# Fitting a nanobody to the strands and loops of an actinomycete calcium-binding protein

This site on a calcium-binding protein from Actinomycetes posed a problem of mixed chemistry. Valine, leucine and isoleucine lay beside arginine, histidine and glutamine, so a binder had to cover greasy surface without stranding polar groups that need water or a hydrogen-bonding partner.

Target sequence: MTSLSDAELDALVEQAIVDAYDEREQHAAFHALLEEHLIMPFQTSVLGVQVTVTKIDTSPGGEIVGICTRGKHRQAIGILSLPLPTPRPVGAEWIDAYRHWAC

Starting nanobody (VHH): QVQLQESGGGLVQAGGSLRLSCTTSGFTLSNNTLSWFRQAPGEEREFVGAINVFFEITDYADSVKGRFTISRDNAKNTFYLQMNSLKTEDTAVYYCAKVASLENYRYASGEDYWGQGTQVTVSS

Co-folded model of the target and the binder:
Amino acid sequence: MTSLSDAELDALVEQAIVDAYDEREQHAAFHALLEEHLIMPFQTSVLGVQVTVTKIDTSPGGEIVGICTRGKHRQAIGILSLPLPTPRPVGAEWIDAYRHWAC
Amino acid sequence: QVQLQESGGGLVQAGGSLRLSCTTSGFTLSNNTLSWFRQAPGEEREFVGAINVFFEITDYADSVKGRFTISRDNAKNTFYLQMNSLKTEDTAVYYCAKVASLENYRYASGEDYWGQGTQVTVSS
């Protein structure tokens, strides 16, 4: 339940990008870690309405997106834009690391 | 590049109606969440309402619920704020924005893209 410190986030970022030397490679490194560690599906909300994140993907610009579904509708939304549920999905620390790196 | 521009502000008597427009460019309306905020002198920007175009979900501040309606025209890349039953406390500069984060969408963020604002003045 305790949020990660800046030092803990720095360590996760360092681990993620250890072999990734430019921005494109670093996005891809976080994508791979999220695919490996983030347990899906999980719930999020759009303007107070519950929707389900079913998988992650990469936008044309390289941004990591969550594929969000509600009924028969699906929309790709930047993973950093999405509120996380309580309790947080397993692997959410890698979303935190990605956010920290993107700042 | 992302641009938003408000129009349609003006002077109106209490009880009247006004429609604001937000013309956008540089992004696809259906892939985004847009919001309206307002700011009275000496105050912070206050949430008015938001729409996610694709899921067709809207949300409104309690102070405007039932009086204000957000709509869009995807062909014109334009969102609207229809304001009915206006009160003097609705007097403010109104801003439209492209929402960057859904976690705290009811709070103005420097990460959002903002228009320059349009003045609405409601006289008694």

All structures and binding changes were predicted by computer, and none was measured at the bench. Numbering runs sequentially along each chain and follows no antibody scheme.

In the starting model, the nanobody's CDR2 lay against the target's strands, while CDR3 reached target I77, the helical S81 and the loop residue P83. All three CDRs met at target L47. Each design was made from the template, meaning the best sequence up to that point.

## CDR2 and the target's strands

Consider F55V/E103D, which lowered predicted affinity sharply relative to the template. Binder F55 had spread across target V46, V51, C68, T69, R70, H73 and Q75, whereas valine reached only V46 and V49. The pose shifted, and binder F54 moved onto target V51 and C68. In CDR3, aspartate touched target P83 just as glutamate had. I suspected the loss of the ring, although this design could not separate the two mutations.

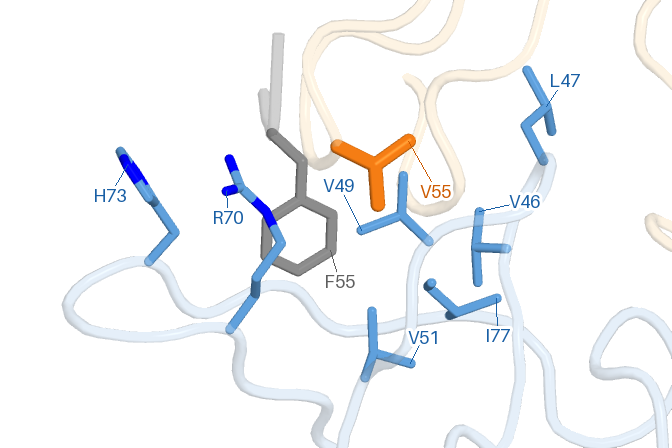
F55V beside target V46, V49, V51, R70 and H73, with the old side chain gray, the new one orange and target residues blue. Dashes in these pictures mark polar contacts in a single prediction; a bond that most other predictions lack is treated as absent in the text.

With A50M/F54N applied, modelled binding was reduced. Methionine kept alanine's contact with target L47. Binder F54 had rested on target H73, R74 and Q75; asparagine stayed on Q75 and made a backbone hydrogen bond with H73. Despite some new contacts nearby, binder N52, F55 and I57 all came away from target V46. Uncovering that valine may have been the cost, whichever mutation caused it.

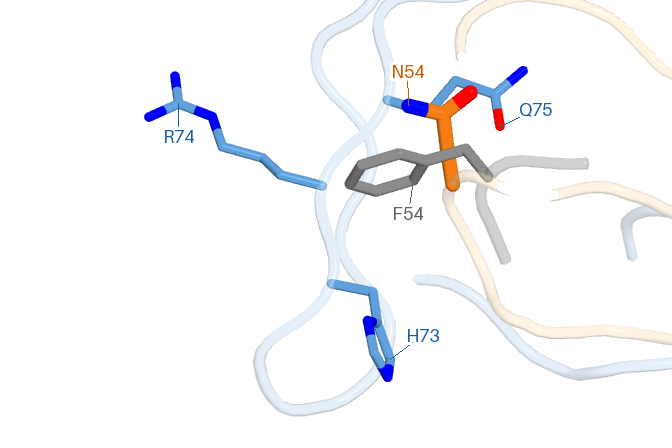
F54N beside target H73, R74 and Q75.

With F54E/F55Y, predicted binding came out far weaker than for the template. The nanobody could no longer be placed reliably, so there were no new contacts to read. The phenylalanines had both lain on target H73 and Q75. A charge on one position and a hydroxyl on the other would plausibly make this loop harder to strip of water.

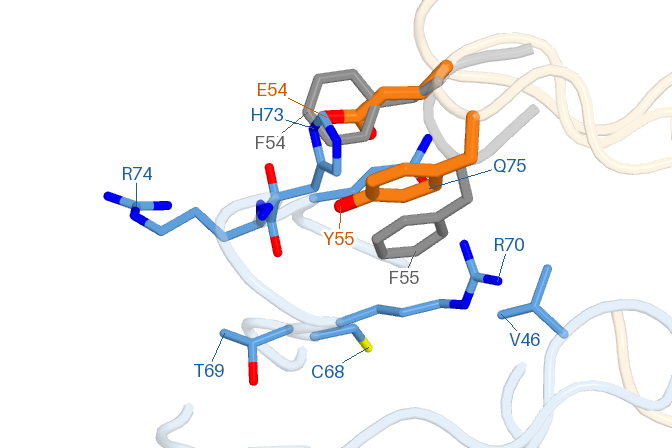
F54E/F55Y laid onto the template's pose, near target V46, C68, R70, H73, R74 and Q75.

The next design carried N52Y, and binding dropped steeply, per the model. Binder N52 had done two jobs, lying against target V46 and hydrogen-bonding to target Q75. The tyrosine variant had no dependable pose, but a ring that large probably could not fit where the compact amide had.

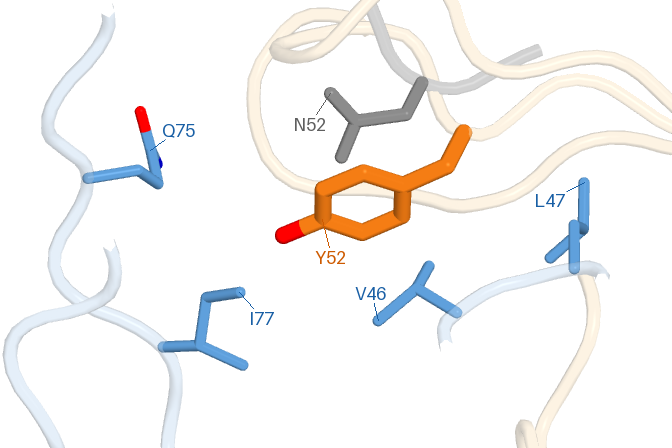
N52Y with target V46, L47, Q75 and I77.

## CDR3, from target L47 to P83

In silico, Y105I cut affinity for the target severely. Binder Y105 had helped T33, A50 and I57 surround target L47. The mutant complex was too uncertain to interpret, so I could only infer that a short, branched side chain was a poor substitute for a broad aromatic face against that leucine.

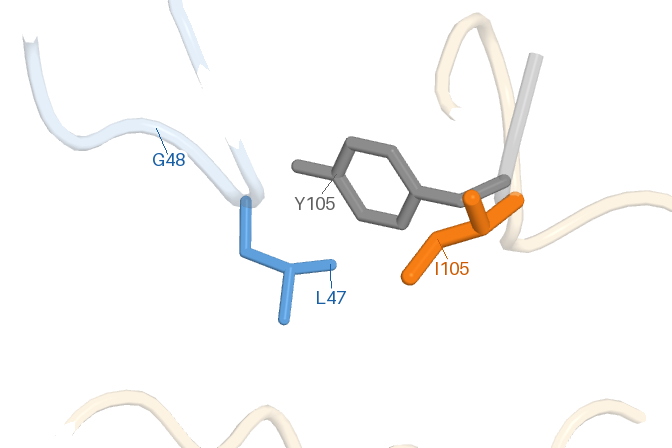
Y105I next to target L47 and G48.

The L102I variant was predicted to be a much worse binder than the template. Binder L102 had touched target I77 and formed a main-chain hydrogen bond to the backbone of target S81. Isoleucine kept both, added packing on target V46 and P83, and bonded further to S81. The contacts therefore did not explain the result, though branching close to the backbone may have strained the loop.

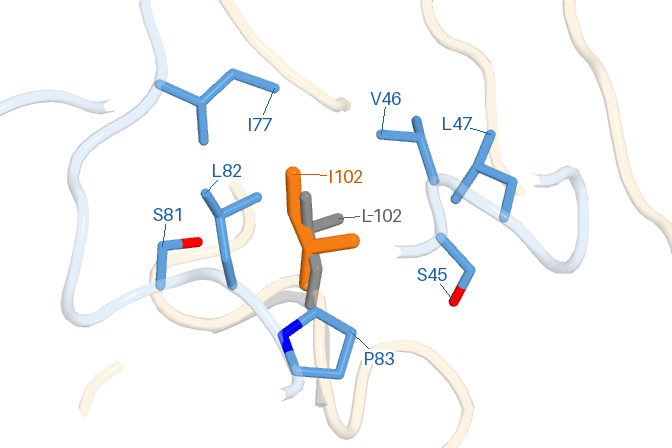
L102I among target V46, I77, S81 and P83.

Consider next E103M/D112N, which raised computed affinity and became the template. Glutamate had touched only target P83. Methionine lay on both L82 and P83, its backbone paired with that of target S81, and neighbouring binder L102 gained another hydrogen bond to S81. A flexible, uncharged chain seemed well suited to a leucine and a proline. Binder position 112 had no persistent target contact before or after, but its loss of charge could also have contributed.

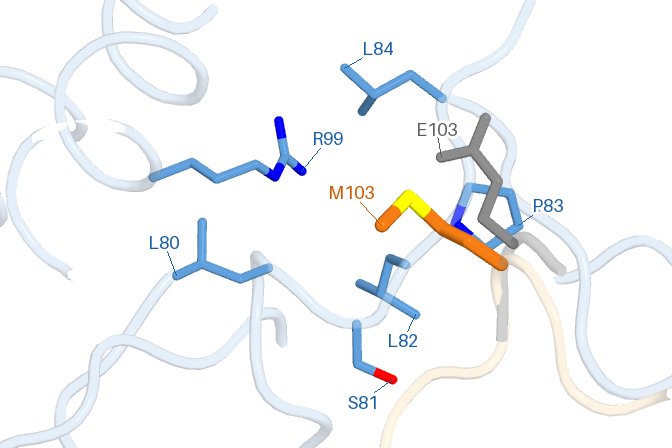
E103M beside target S81, L82 and P83.

## The strand face and target S81

With F55L applied to this new template, expected binding was greatly reduced. No trustworthy arrangement replaced the one in which the ring had stretched from target V46 to Q75. Since leucine is also hydrophobic, the result suggested that the size and flatness of phenylalanine mattered as well.

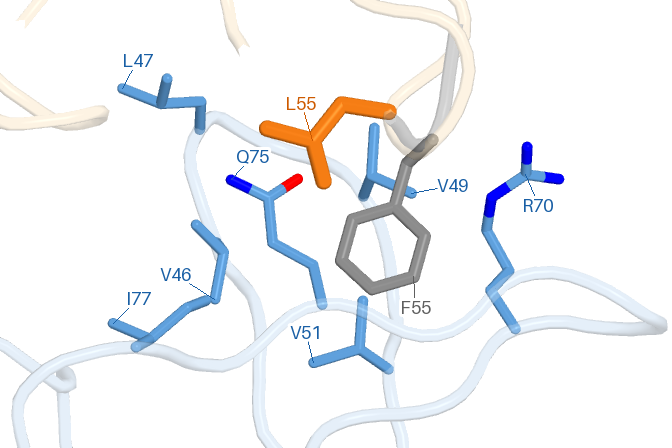
F55L among target V46, V51, R70 and Q75.

With L102T, computed binding came out much weaker, and the model could not settle on a complex. In the template, binder L102 covered target V46 and I77 while its backbone held target S81. Threonine is smaller and more polar, and like isoleucine it branches at the β carbon. Together, the two variants pointed to a preference for leucine's particular shape.

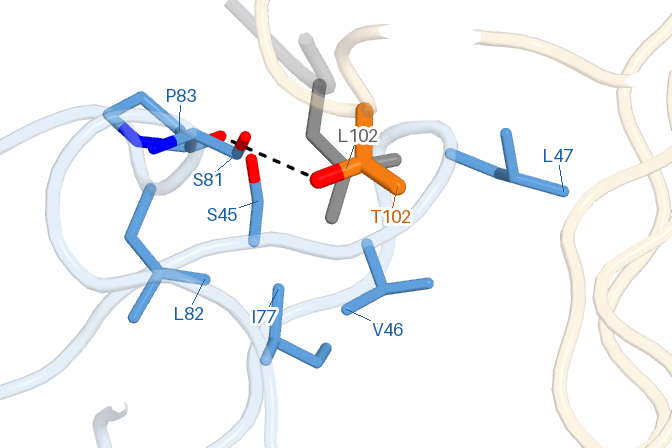
L102T with target V46, I77, S81 and P83.

When F54Y/T58W was tried, binding fell a long way, according to the model. Binder F54 had been lying on target Q75 with a backbone hydrogen bond to target H73, while binder T58 only grazed target L47. Without a reliable pose, I could not tell whether the added hydroxyl, the bulky indole or both were responsible.

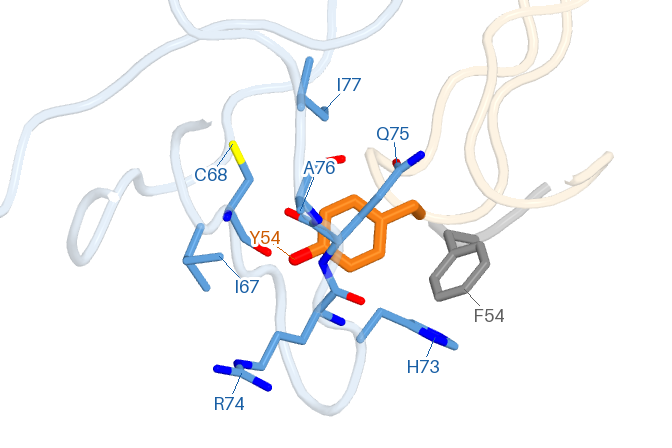
F54Y laid onto the template's pose, near target H73, R74 and Q75.

In silico, S101D lowered affinity substantially. Serine had only brushed target L80 and S81, and aspartate still brushed S81. The larger change was next door, where binder L102 lost its hydrogen bonds to target S81 and its packing on target V46. A carboxylate here probably disturbed the close approach of the two backbones.

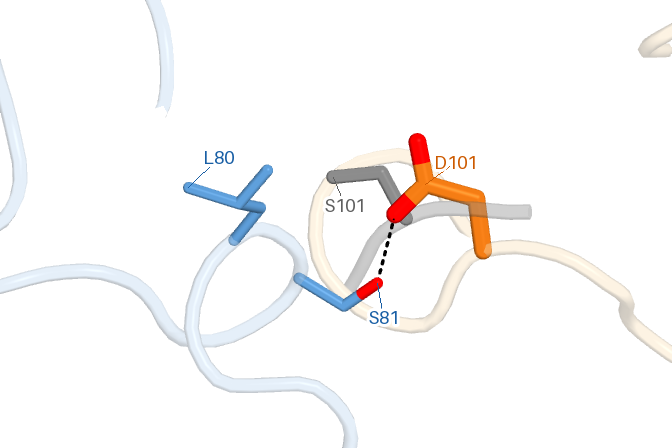
S101D beside target L80 and S81.

The F55L/M103E variant was, by prediction, a far poorer binder than the template. Leucine kept target V46, H73 and Q75 and made a backbone hydrogen bond with R70, but gave up the ring's packing on V51, C68, T69 and R70. Restoring glutamate left binder position 103 on target P83 alone, without L82 or the backbone bond to S81, and binder L102 also lost a bond to that serine. F55L had been very costly by itself, so this design did not isolate the worth of methionine.

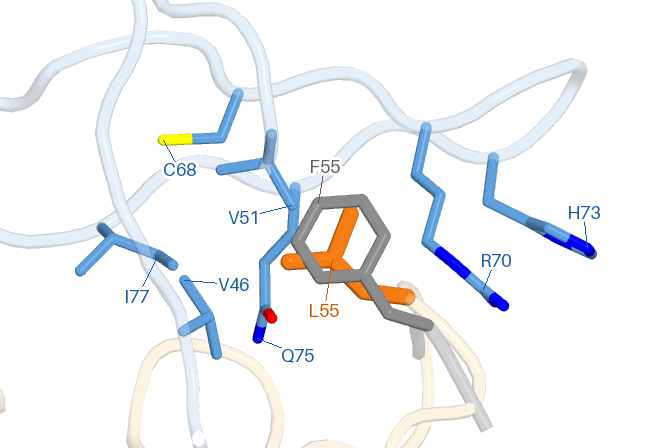
F55L against target V46, V51, C68, R70, H73 and Q75.

Now take F55T, whose predicted affinity lay far below the template's. It yielded no credible pose to set against the ring's broad footprint on the target's strands. Threonine is about the size of valine and more polar, so the outcome fitted the idea that this position needed a large nonpolar surface.

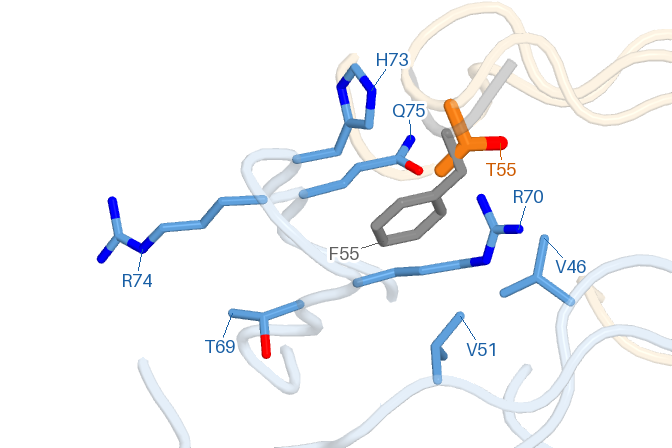
F55T laid onto the template's pose, near target V46, V51, T69, R70, H73 and Q75.

## CDR1 and the adjoining stretch of CDR2

With I51R applied, modelled binding was heavily reduced, and the nanobody's placement became uncertain. Binder I51 had made only glancing contact with target L47. This residue usually points into the body of a VHH, so a long, charged replacement may have unsettled the base of CDR2.

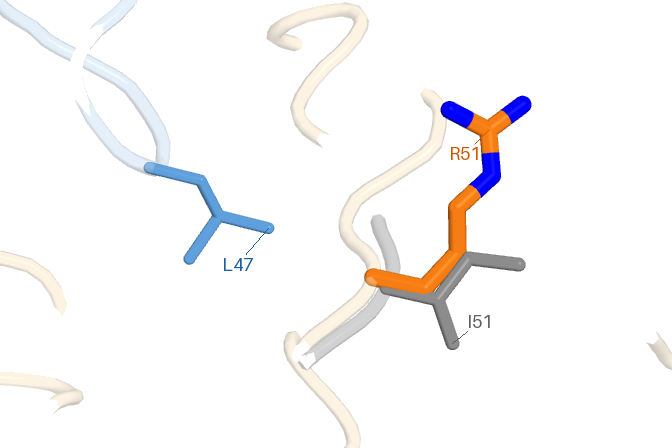
I51R laid onto the template's pose, with target L47.

With L29I, predicted binding came out stronger, and the mutation was carried into the template. Neither leucine nor isoleucine at this CDR1 position made lasting contact with the target, and the only change at the interface was that binder F55 left target T69. That did not explain the gain, although an indirect effect on loop shape was possible.

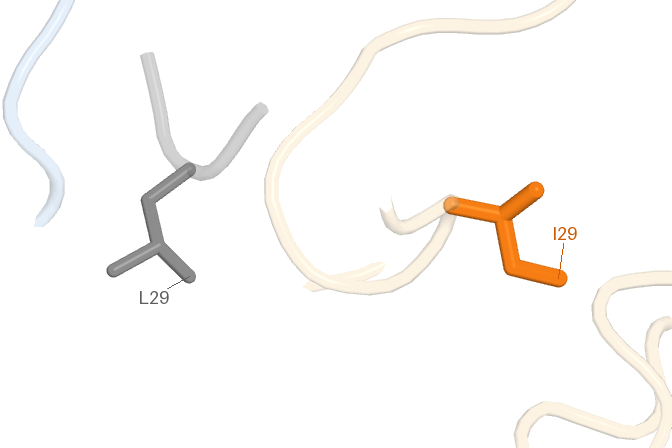
L29I with the old binder laid onto the new pose, and no target residue near enough to draw.

F54M was tried on that background; binding rose, per the model, and this design became the template. Phenylalanine had covered target H73, R74 and Q75, whereas methionine touched only Q75, and binder N31 lost a backbone hydrogen bond to that glutamine. In exchange, binder F55 picked up target V51 and T69 and a backbone hydrogen bond with target R70. My reading was that a flexible, nonpolar neighbour let the remaining ring seat more fully.

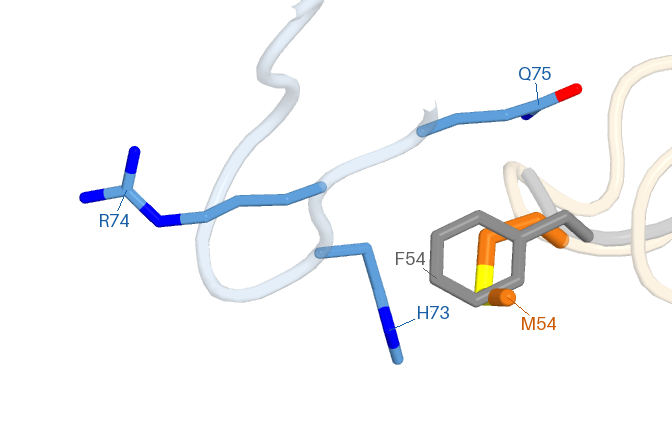
F54M beside target H73, R74 and Q75.

The N31T/N52T variant was computed to be a much worse binder than the template, and its pose was unreliable. Binder N31 had by then been only in passing contact with target Q75, while binder N52 still hydrogen-bonded to it and lay on target V46. Given N52Y, losing the amide at 52 seemed the likelier cause, but neither threonine was tested alone.

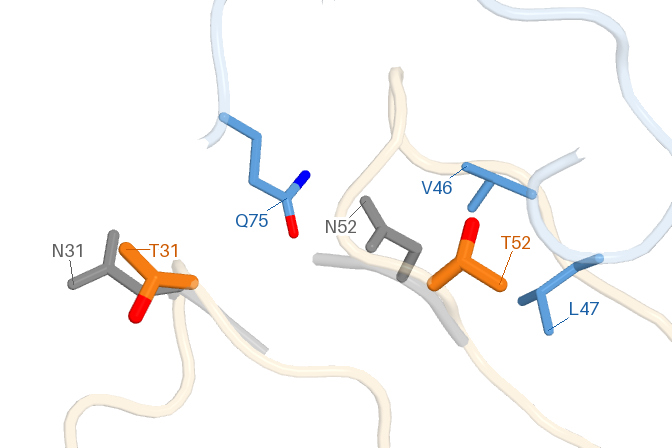
N31T/N52T laid onto the template's pose, near target V46, L47 and Q75.

## The interface as a whole

The best design overall was L29I/F54M/E103M/D112N. It was predicted to bind far better than the starting nanobody, and its interface was modelled with confidence.

Final sequence: QVQLQESGGGLVQAGGSLRLSCTTSGFTISNNTLSWFRQAPGEEREFVGAINVMFEITDYADSVKGRFTISRDNAKNTFYLQMNSLKTEDTAVYYCAKVASLMNYRYASGENYWGQGTQVTVSS

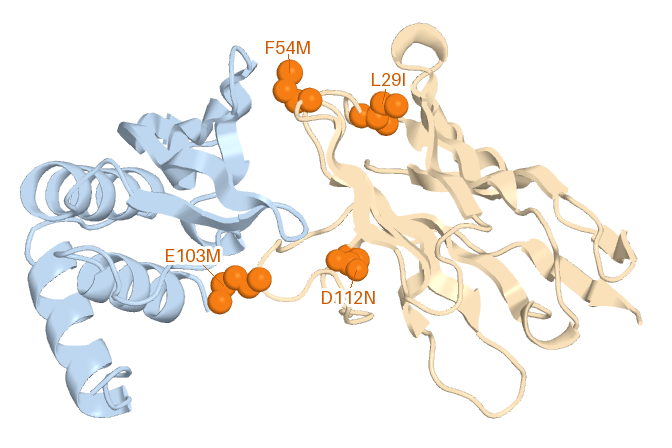
The whole final complex, with the target pale blue, the binder pale orange and side chains that differ from the start as orange spheres.

In CDR2, the predictions favored phenylalanine at binder position 55, spanning the target's strands from V46 and V51 to R70 and Q75. Beside it they favored a compact asparagine at 52, bonded to target Q75, and a flexible methionine at 54. In CDR3 they favored leucine at 102, on target V46 and I77, and methionine at 103, on target P83, with both backbones paired to target S81. That methionine's gain came together with D112N. Binder Y105 was preferred to isoleucine against target L47, where it joined binder T33, A50 and I57. Away from the contact surface, isoleucine was favored at binder position 29.

The predictions argued against smaller side chains at binder position 55, β-branching at 102, a bulky ring at 52, and charged substitutions such as I51R and S101D beside the main contacts. What this target appeared to want was nonpolar side chains of closely matched shape, held so that the hydrogen bonds to its Q75 and S81 stayed intact.